Substitutions in a minibinder against the S23 ribosomal protein

A tyrosine on a helical face of the S23 ribosomal protein from the Terrabacteria group sits among several side chains of the starting design, an 89-residue minibinder. Nearby, leucines and an alanine form a nonpolar surface bordered by arginines and a lysine. All structures here are modeled, and every statement about binding is a prediction drawn from those models, with nothing measured.

Target sequence: MQDRGFESLDFYQDSLKLLKAAYRLANSLPGCERYNLSDQLRRAACSVLLNIAEGYGRYHYLDRLRFMYIARGSLTETKSAFIIAESLGYCNTEQLNWVSQLKDRIEKGLNGYCRFIRSQQQGKEEYGTRLSD

Starting binder: YLPPEDDEELDKIFDKHWDKMVEVLGIENSPELREALKDLFKQLAHALNDDDYDWQWVPDFRKEHPDIDLQPVFDNFFSMLDDAKRENQ

Predicted complex (target, then binder):
């Protein structure tokens, strides 16, 4: 029932904040990182947003869950890129901590949305579905 | 650095890179797809600049163009913005 609610909007907005942070860091890196860490930051953070949006547009609840799980993987990749950036001196520990807290908020929102999707089981009909599907 | 806010500037950036985007992504060079991707590009730029932009822009595009893989499209959009940034430096 809260598919269109405040909770759903919040994790979308937080994912966009993550993309903005990744975009800004990527643009601040030296030219040698243009096709390396800068590309990874933008690609991984964008993947979070694109997979949330893809699942949001799907009808069958198992399809929606699949894309939400992919988004969670991309979220972890984005944090890993910030860890690498911090270890190389491209951002400081305060920036990494802020991104880590943001990632945790997004993940909590995604997990809550996944629980909602599982409870509604939209599109579950006479169709026989194995759990692995 | 943030993307340009001016739609005319964004149009110029997109139009400058359209032929290469068609070649690199192997997409159809049609007026309809060009306009849809230009709109998507501008929406990305606005979302990066504005806190409360509409969340429906990606699902709506996916419904109209289900065969287009958006990850390489958005990777290309970031490259366009990066090229524009470097030209202004």
């Amino acid at each position: 029932m809260q598919d269109r609610g405040f909770e759903s909007l919040d994790f979308y907005q937080d994912s966009l904040k993550l993309l903005k942070a990744a975009y800004r860091l990527a643009n601040s890196l030296p030219g040698c990182e243009r096709y390396n860490l800068s590309d990874q930051l933008r690609r991984a953070a964008c993947s979070v947003l694109l997979n949330i949006a893809e699942g949001y547009g799907r009808y069958h609840y198992l399809d929606r869950l699949r894309f939400m799980y992919i988004a969670r993987g991309s979220l972890t990749e984005t944090k890993s890129a910030f860890i690498i950036a911090e270890s190389l001196g491209y951002c400081n520990t305060e920036q990494l901590n802020w991104v880590s807290q943001l990632k945790d908020r997004i993940e909590k929102g995604l997990n809550g949305y996944c629980r909602f999707i599982r409870s509604q089981q939209q599109g579950k009909e006479e169709y026989g579905t194995r759990l692995s599907d | 650095y943030l993307p340009p806010e001016d739609d005319e500037e964004l149009d110029k950036i997109f139009d400058k890179h359209w032929d290469k985007m068609v070649e690199v992504l192997g997409i159809e060079n049609s007026p309809e797809l060009r306009e849809a991707l230009k709109d998507l590009f501008k929406q990305l730029a606005h979302a990066l600049n504005d806190d409360d932009y509409d969340w429906q822009w990606v699902p709506d595009f996916r419904k109209e163009h289900p065969d287009i893989d958006l990850q390489p499209v958005f990777d290309n959009f970031f490259s366009m913005l990066d090229d524009a940034k470097r030209e202004n430096q």

Each variant is built on the current lead, initially the starting design, and compared with it. Substitutions always refer to the binder.

R86K changes a helix 4 arginine that lies against target Arg34 despite their like charges. The variant is a much poorer predicted binder. No reliable pose emerges. Lysine keeps the charge, so the flat guanidinium group, which can stack on another arginine, may be what matters.

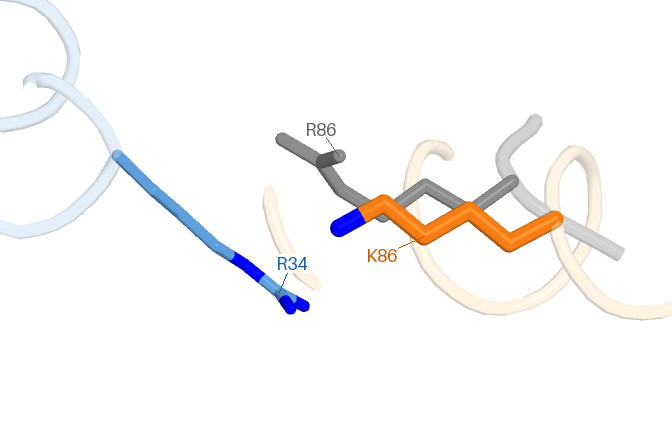
R86K near target Arg34, overlaid on the lead's pose, with the old side chain gray, the new one orange and target residues blue. Throughout, dashed lines are the polar contacts of just the one model drawn; the discussion ignores those that don't recur across predictions.

L70I replaces a helix 4 leucine that touches target Leu50. The result is a far poorer predicted binder, with an uncertain placement. Isoleucine is equally nonpolar, but its branch next to the backbone may fit this spot less well.

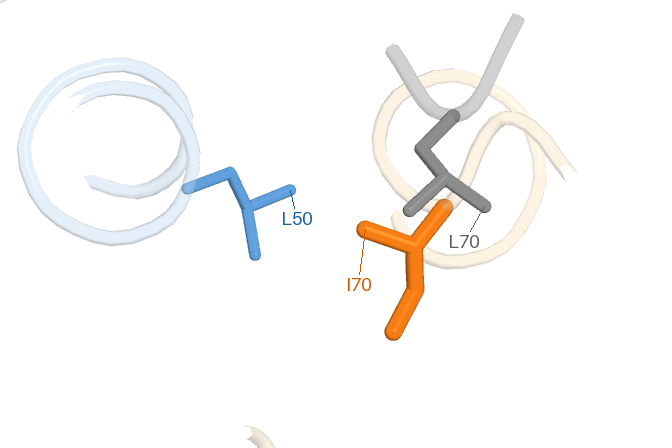
L70I beside target Leu50.

In D82W, tryptophan replaces a helix 4 aspartate that forms a salt bridge with target Arg34. This variant is a much poorer predicted binder and cannot be docked with confidence. Losing the charge pair is a plausible cause, and the added bulk may contribute.

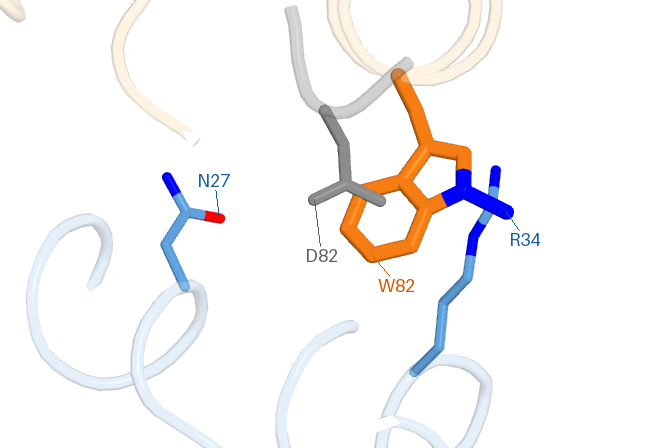
D82W with target Asn27 and Arg34.

Y1F+F78R+D82R alters the terminal Tyr1, which grazes target Tyr23 and Asn27, along with Phe78, which rests on target Tyr23, Arg42 and Cys46, and the Asp82 salt bridge. A far poorer predicted binder results, without a dependable pose. Bringing positive charges toward the target's arginines is probably unfavorable, though the individual effects cannot be separated.

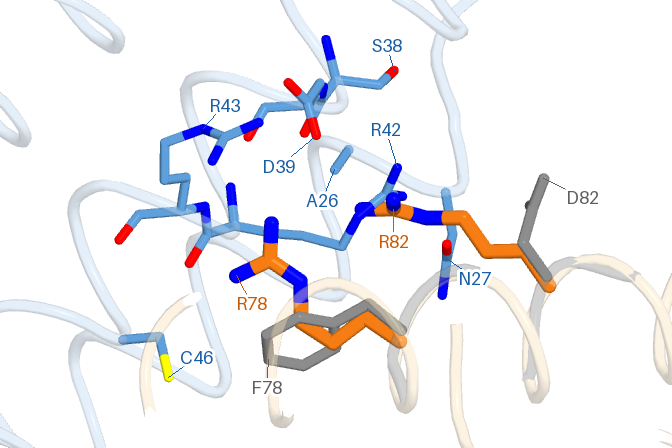
F78R and D82R overlaid on the lead's pose, with target residues including Asn27, Asp39, Arg42, Arg43 and Cys46.

L81G removes the helix 4 side chain that leans on target Tyr23. The variant is a much poorer predicted binder, and its position is unresolved. Glycine gives up nonpolar packing and tends to destabilize helices, either of which could be responsible.

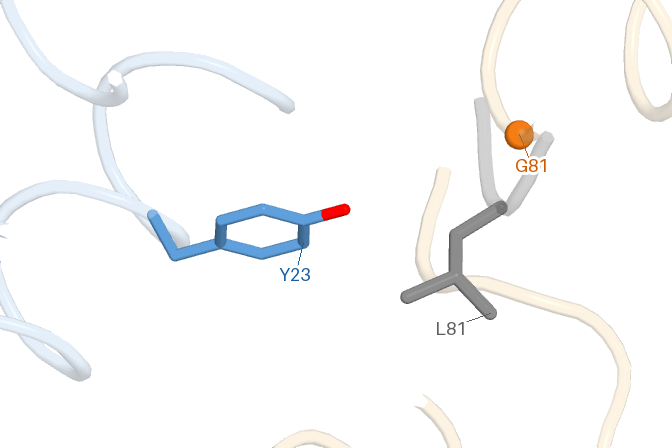
L81G next to target Tyr23.

L44F+F78V+L81F changes Leu44 in helix 2, which brushes target Leu19, together with Phe78 and Leu81, both against target Tyr23. The combination is a far poorer predicted binder with no trustworthy pose. All three positions stay nonpolar, which suggests that shape matters, but no single substitution can be blamed.

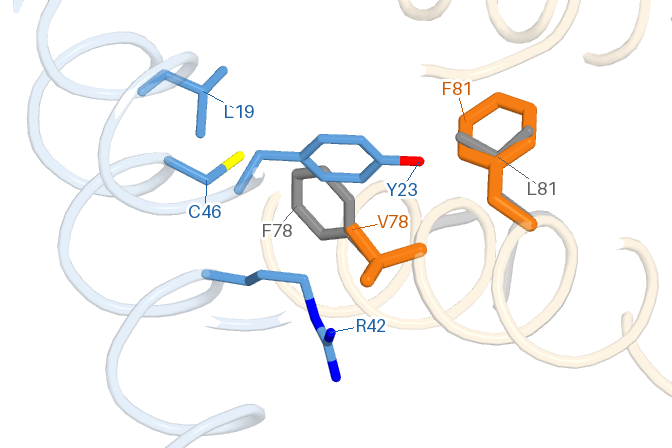
F78V and L81F overlaid on the lead's pose, with target Leu19, Tyr23, Arg42 and Cys46.

D52A replaces a loop aspartate that has no persistent contact with the target. It gives a much poorer predicted binder that cannot be placed reliably. The contacts do not explain this, although the aspartate might help shape its loop.

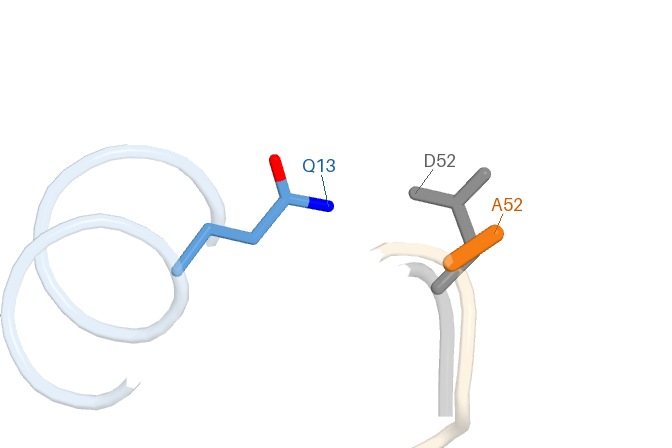
D52A overlaid on the lead's pose, near target Gln13.

D82S puts a small polar residue in place of the aspartate paired with target Arg34. This too is a far poorer predicted binder, lacking a convincing pose. Since serine and tryptophan fare alike, the missing negative charge is a likelier explanation than size.

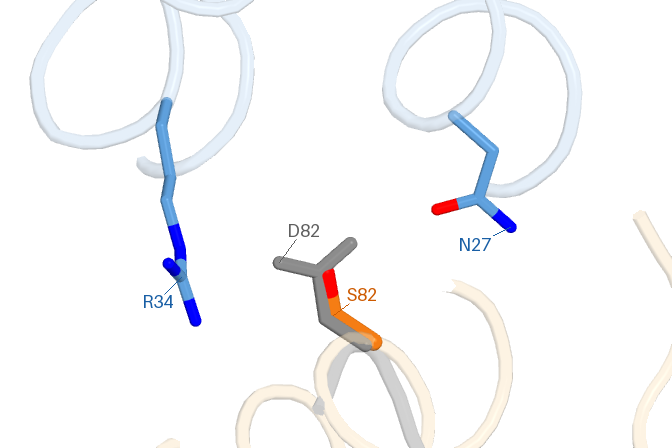
D82S overlaid on the lead's pose, with target Asn27 and Arg34.

Q71N shortens a helix 4 glutamine that hydrogen bonds to the backbone of target Arg43 and touches Ser47 and Leu50. The variant is a much poorer predicted binder. Its pose is uncertain, but the shorter amide may fall short of these partners.

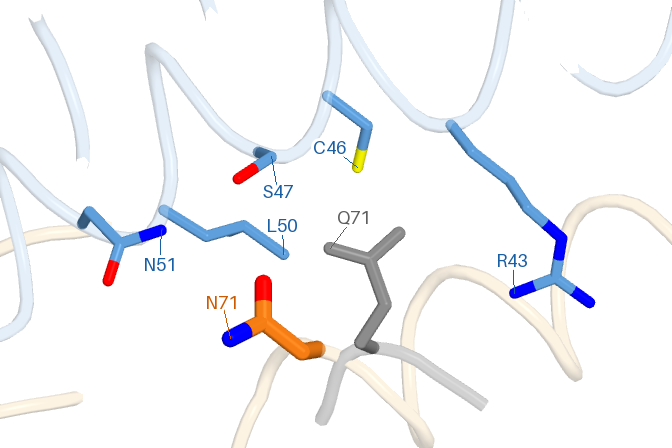
Q71N among target Arg43, Cys46, Ser47, Leu50 and Asn51.

Y1N+L70R+D82A changes the lightly touching Tyr1, the Leu70 contact with target Leu50 and the Asp82 bridge to target Arg34. The outcome is a far poorer predicted binder with no settled pose. Burying a charge and removing a salt bridge could each be costly, but their shares are unknown.

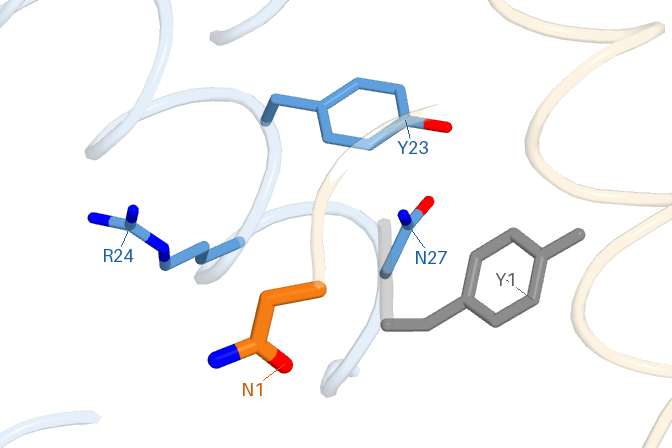
Y1N near target Tyr23, Arg24 and Asn27.

Y53D+K63R+D75M replaces loop Tyr53 and helix 3 Lys63, neither in steady contact with the target, and helix 4 Asp75, which forms a salt bridge with target Arg43. This variant is a better predicted binder and becomes the current lead. Met75 lies along target Arg42 and Arg43, Asp53 grazes target Gln13, and Arg63 stays clear of the target. Binder Gln71 loses its packing on target Leu50, as does Leu81 on Tyr23. Methionine may suit the nonpolar stems of the arginines, but the gain belongs to the set as a whole.

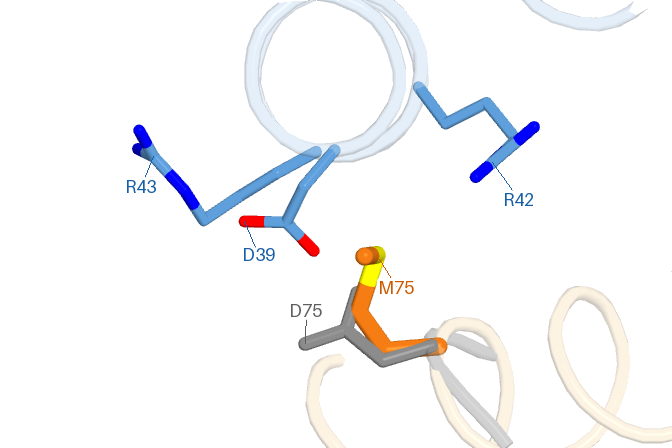
D75M with target Asp39, Arg42 and Arg43.

W55A trims a loop tryptophan that, in the current lead, rests on target Leu16 and Leu49. The smaller residue yields a better predicted binder and is carried forward. Ala55 touches target Tyr12 and Leu16 and makes a backbone hydrogen bond to Tyr12. Binder Asp53 now reaches target Leu16 and Leu81 regains Tyr23, while Ala47 loses a backbone hydrogen bond to target Lys20. Removing the large ring probably lets the loop settle closer.

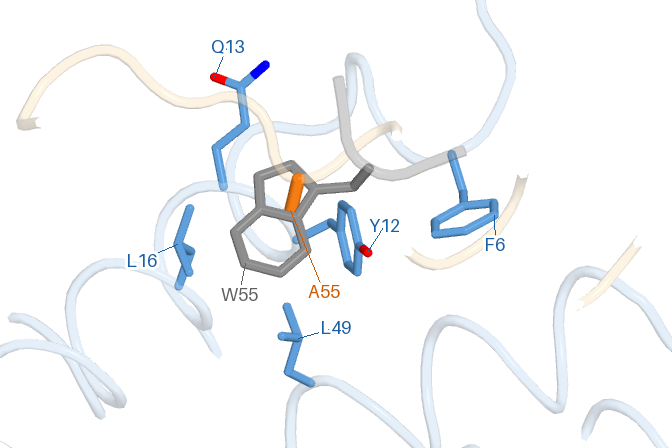
W55A with target Phe6, Tyr12, Gln13, Leu16 and Leu49.

P59F replaces a helix 3 proline that at this stage touches target Phe6. The variant is a better predicted binder and takes over as the current lead. Phe59 nestles against target Tyr12, Ala53 and Tyr56, although binder Leu81 again loses its packing on Tyr23. The ring likely covers this aromatic, nonpolar patch more fully than proline can.

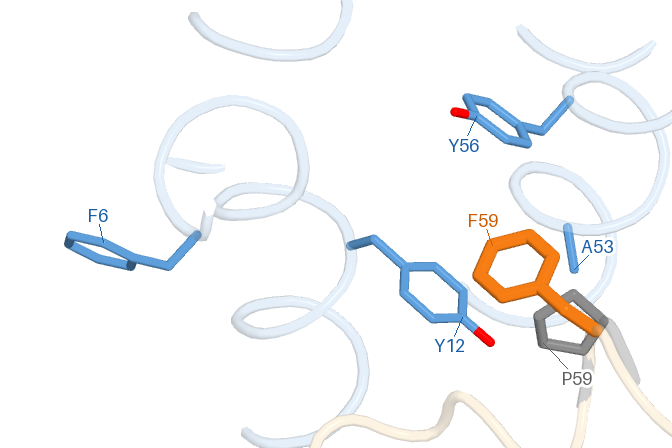
P59F with target Phe6, Tyr12, Ala53 and Tyr56.

V58Y+L81M+D83N changes helix 3 Val58, which skims target Tyr12, Leu49, Leu50 and Ala53, along with Leu81, now barely reaching target Tyr23, and helix 4 Asp83, salt-bridged to target Arg34. Together they make a much poorer predicted binder. Tyr58 sits on target Leu50 and Ala53, Met81 only grazes Tyr23, and Asn83 holds Arg34 by a hydrogen bond. Binder Asp82 gains a salt bridge to target Arg42, but Ala55 loses its hydrogen bond to Tyr12, Arg62 its packing on Glu54, and Leu70 its packing on Leu50. The tyrosine may displace its neighbors, or the lost charge may be costly.

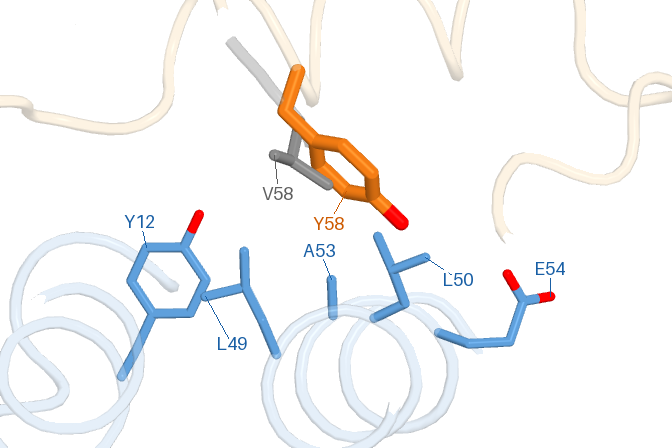
V58Y with target Tyr12, Leu49, Leu50, Ala53 and Glu54.

D50N neutralizes a loop aspartate whose backbone hydrogen bonds to target Lys20. The variant is a comparable predicted binder, and the current lead stays. Asn50 keeps the bond, binder Ala47 and Asp52 add backbone bonds to Lys20, and binder Asp53 shifts from target Leu16 to Gln13. A contact made through the backbone presumably depends little on side-chain charge.

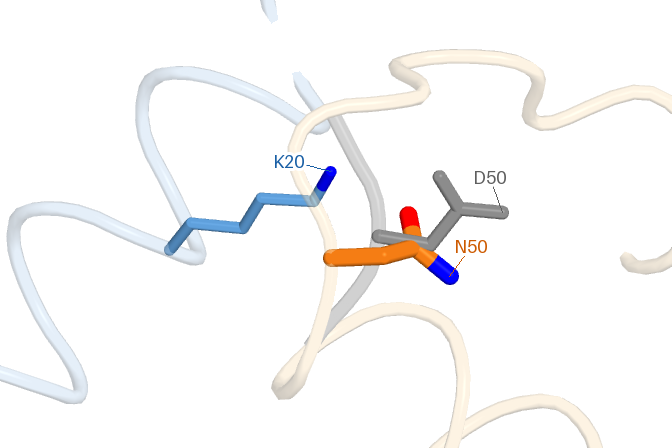
D50N beside target Lys20.

F59E puts a carboxylate in place of the ring lying on target Tyr12, Ala53 and Tyr56. The result is a far poorer predicted binder. Glu59 still touches both tyrosines and adds a backbone hydrogen bond to Tyr12, but no longer reaches Ala53. Elsewhere, binder Ala47 regains its bond to target Lys20, Arg62 moves away from target Arg58, and Arg86 stops packing on target Arg34. The new hydrogen bonds probably cannot offset a charge on a largely nonpolar patch.

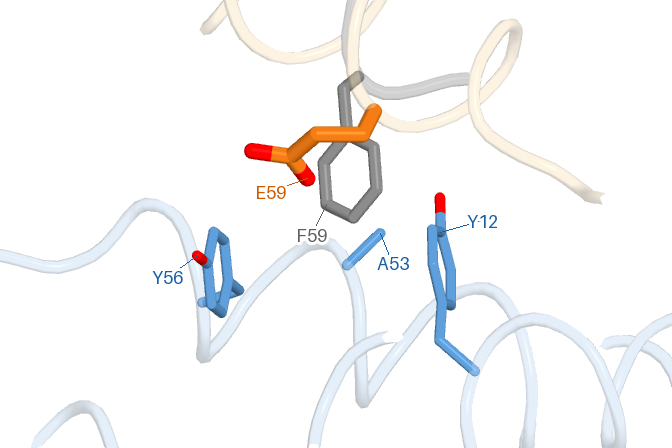
F59E with target Tyr12, Ala53 and Tyr56.

The best design overall carries Y53D+W55A+P59F+K63R+D75M. It is a much better predicted binder than the starting design, and its interface is modeled with confidence.

Final binder: YLPPEDDEELDKIFDKHWDKMVEVLGIENSPELREALKDLFKQLAHALNDDDDDAQWVFDFRREHPDIDLQPVFMNFFSMLDDAKRENQ

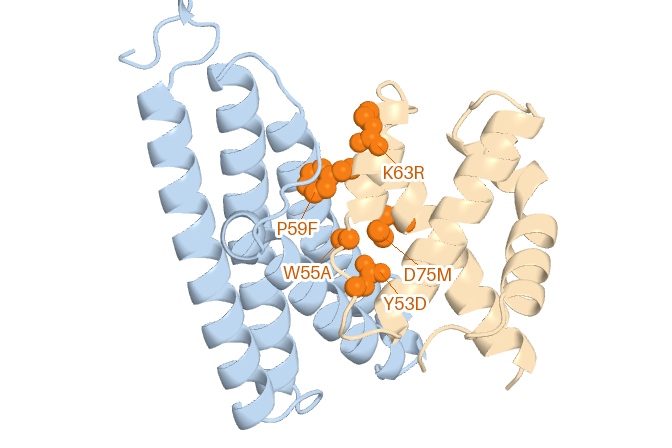
The final complex, with the target pale blue, the binder pale orange and side chains that differ from the start as orange spheres.

For this target, the predictions favor nonpolar packing along the helices, with charge pairs at the margins. Binder position 59 does best with an aromatic ring against target Tyr12, Ala53 and Tyr56, and position 55 with a small residue. Helix 4 carries much of the remaining interface. Leu70 and Phe74 cover target Leu50, Gln71 reaches Ser47 and Leu50, Met75 lies on Arg43, and Phe78 spans Leu19, Tyr23, Arg42 and Cys46. Phe74 was never varied, and positions 75 and 78 changed only alongside others, so their preferences are less certain.

At the margins, the models favor binder Asp82, Asp83 and Arg86 around target Arg34, with the clearest support for an acid at 82. Binder Asp51 pairs with target Lys20 and Arg62 with Glu54, both untested, while position 50 accepts aspartate or asparagine. The predictions argue against glutamate at 59, a neutral residue at 82, glycine at 81 and alanine at 52, and, on the starting design, against even conservative substitutions at 70, 71 and 86.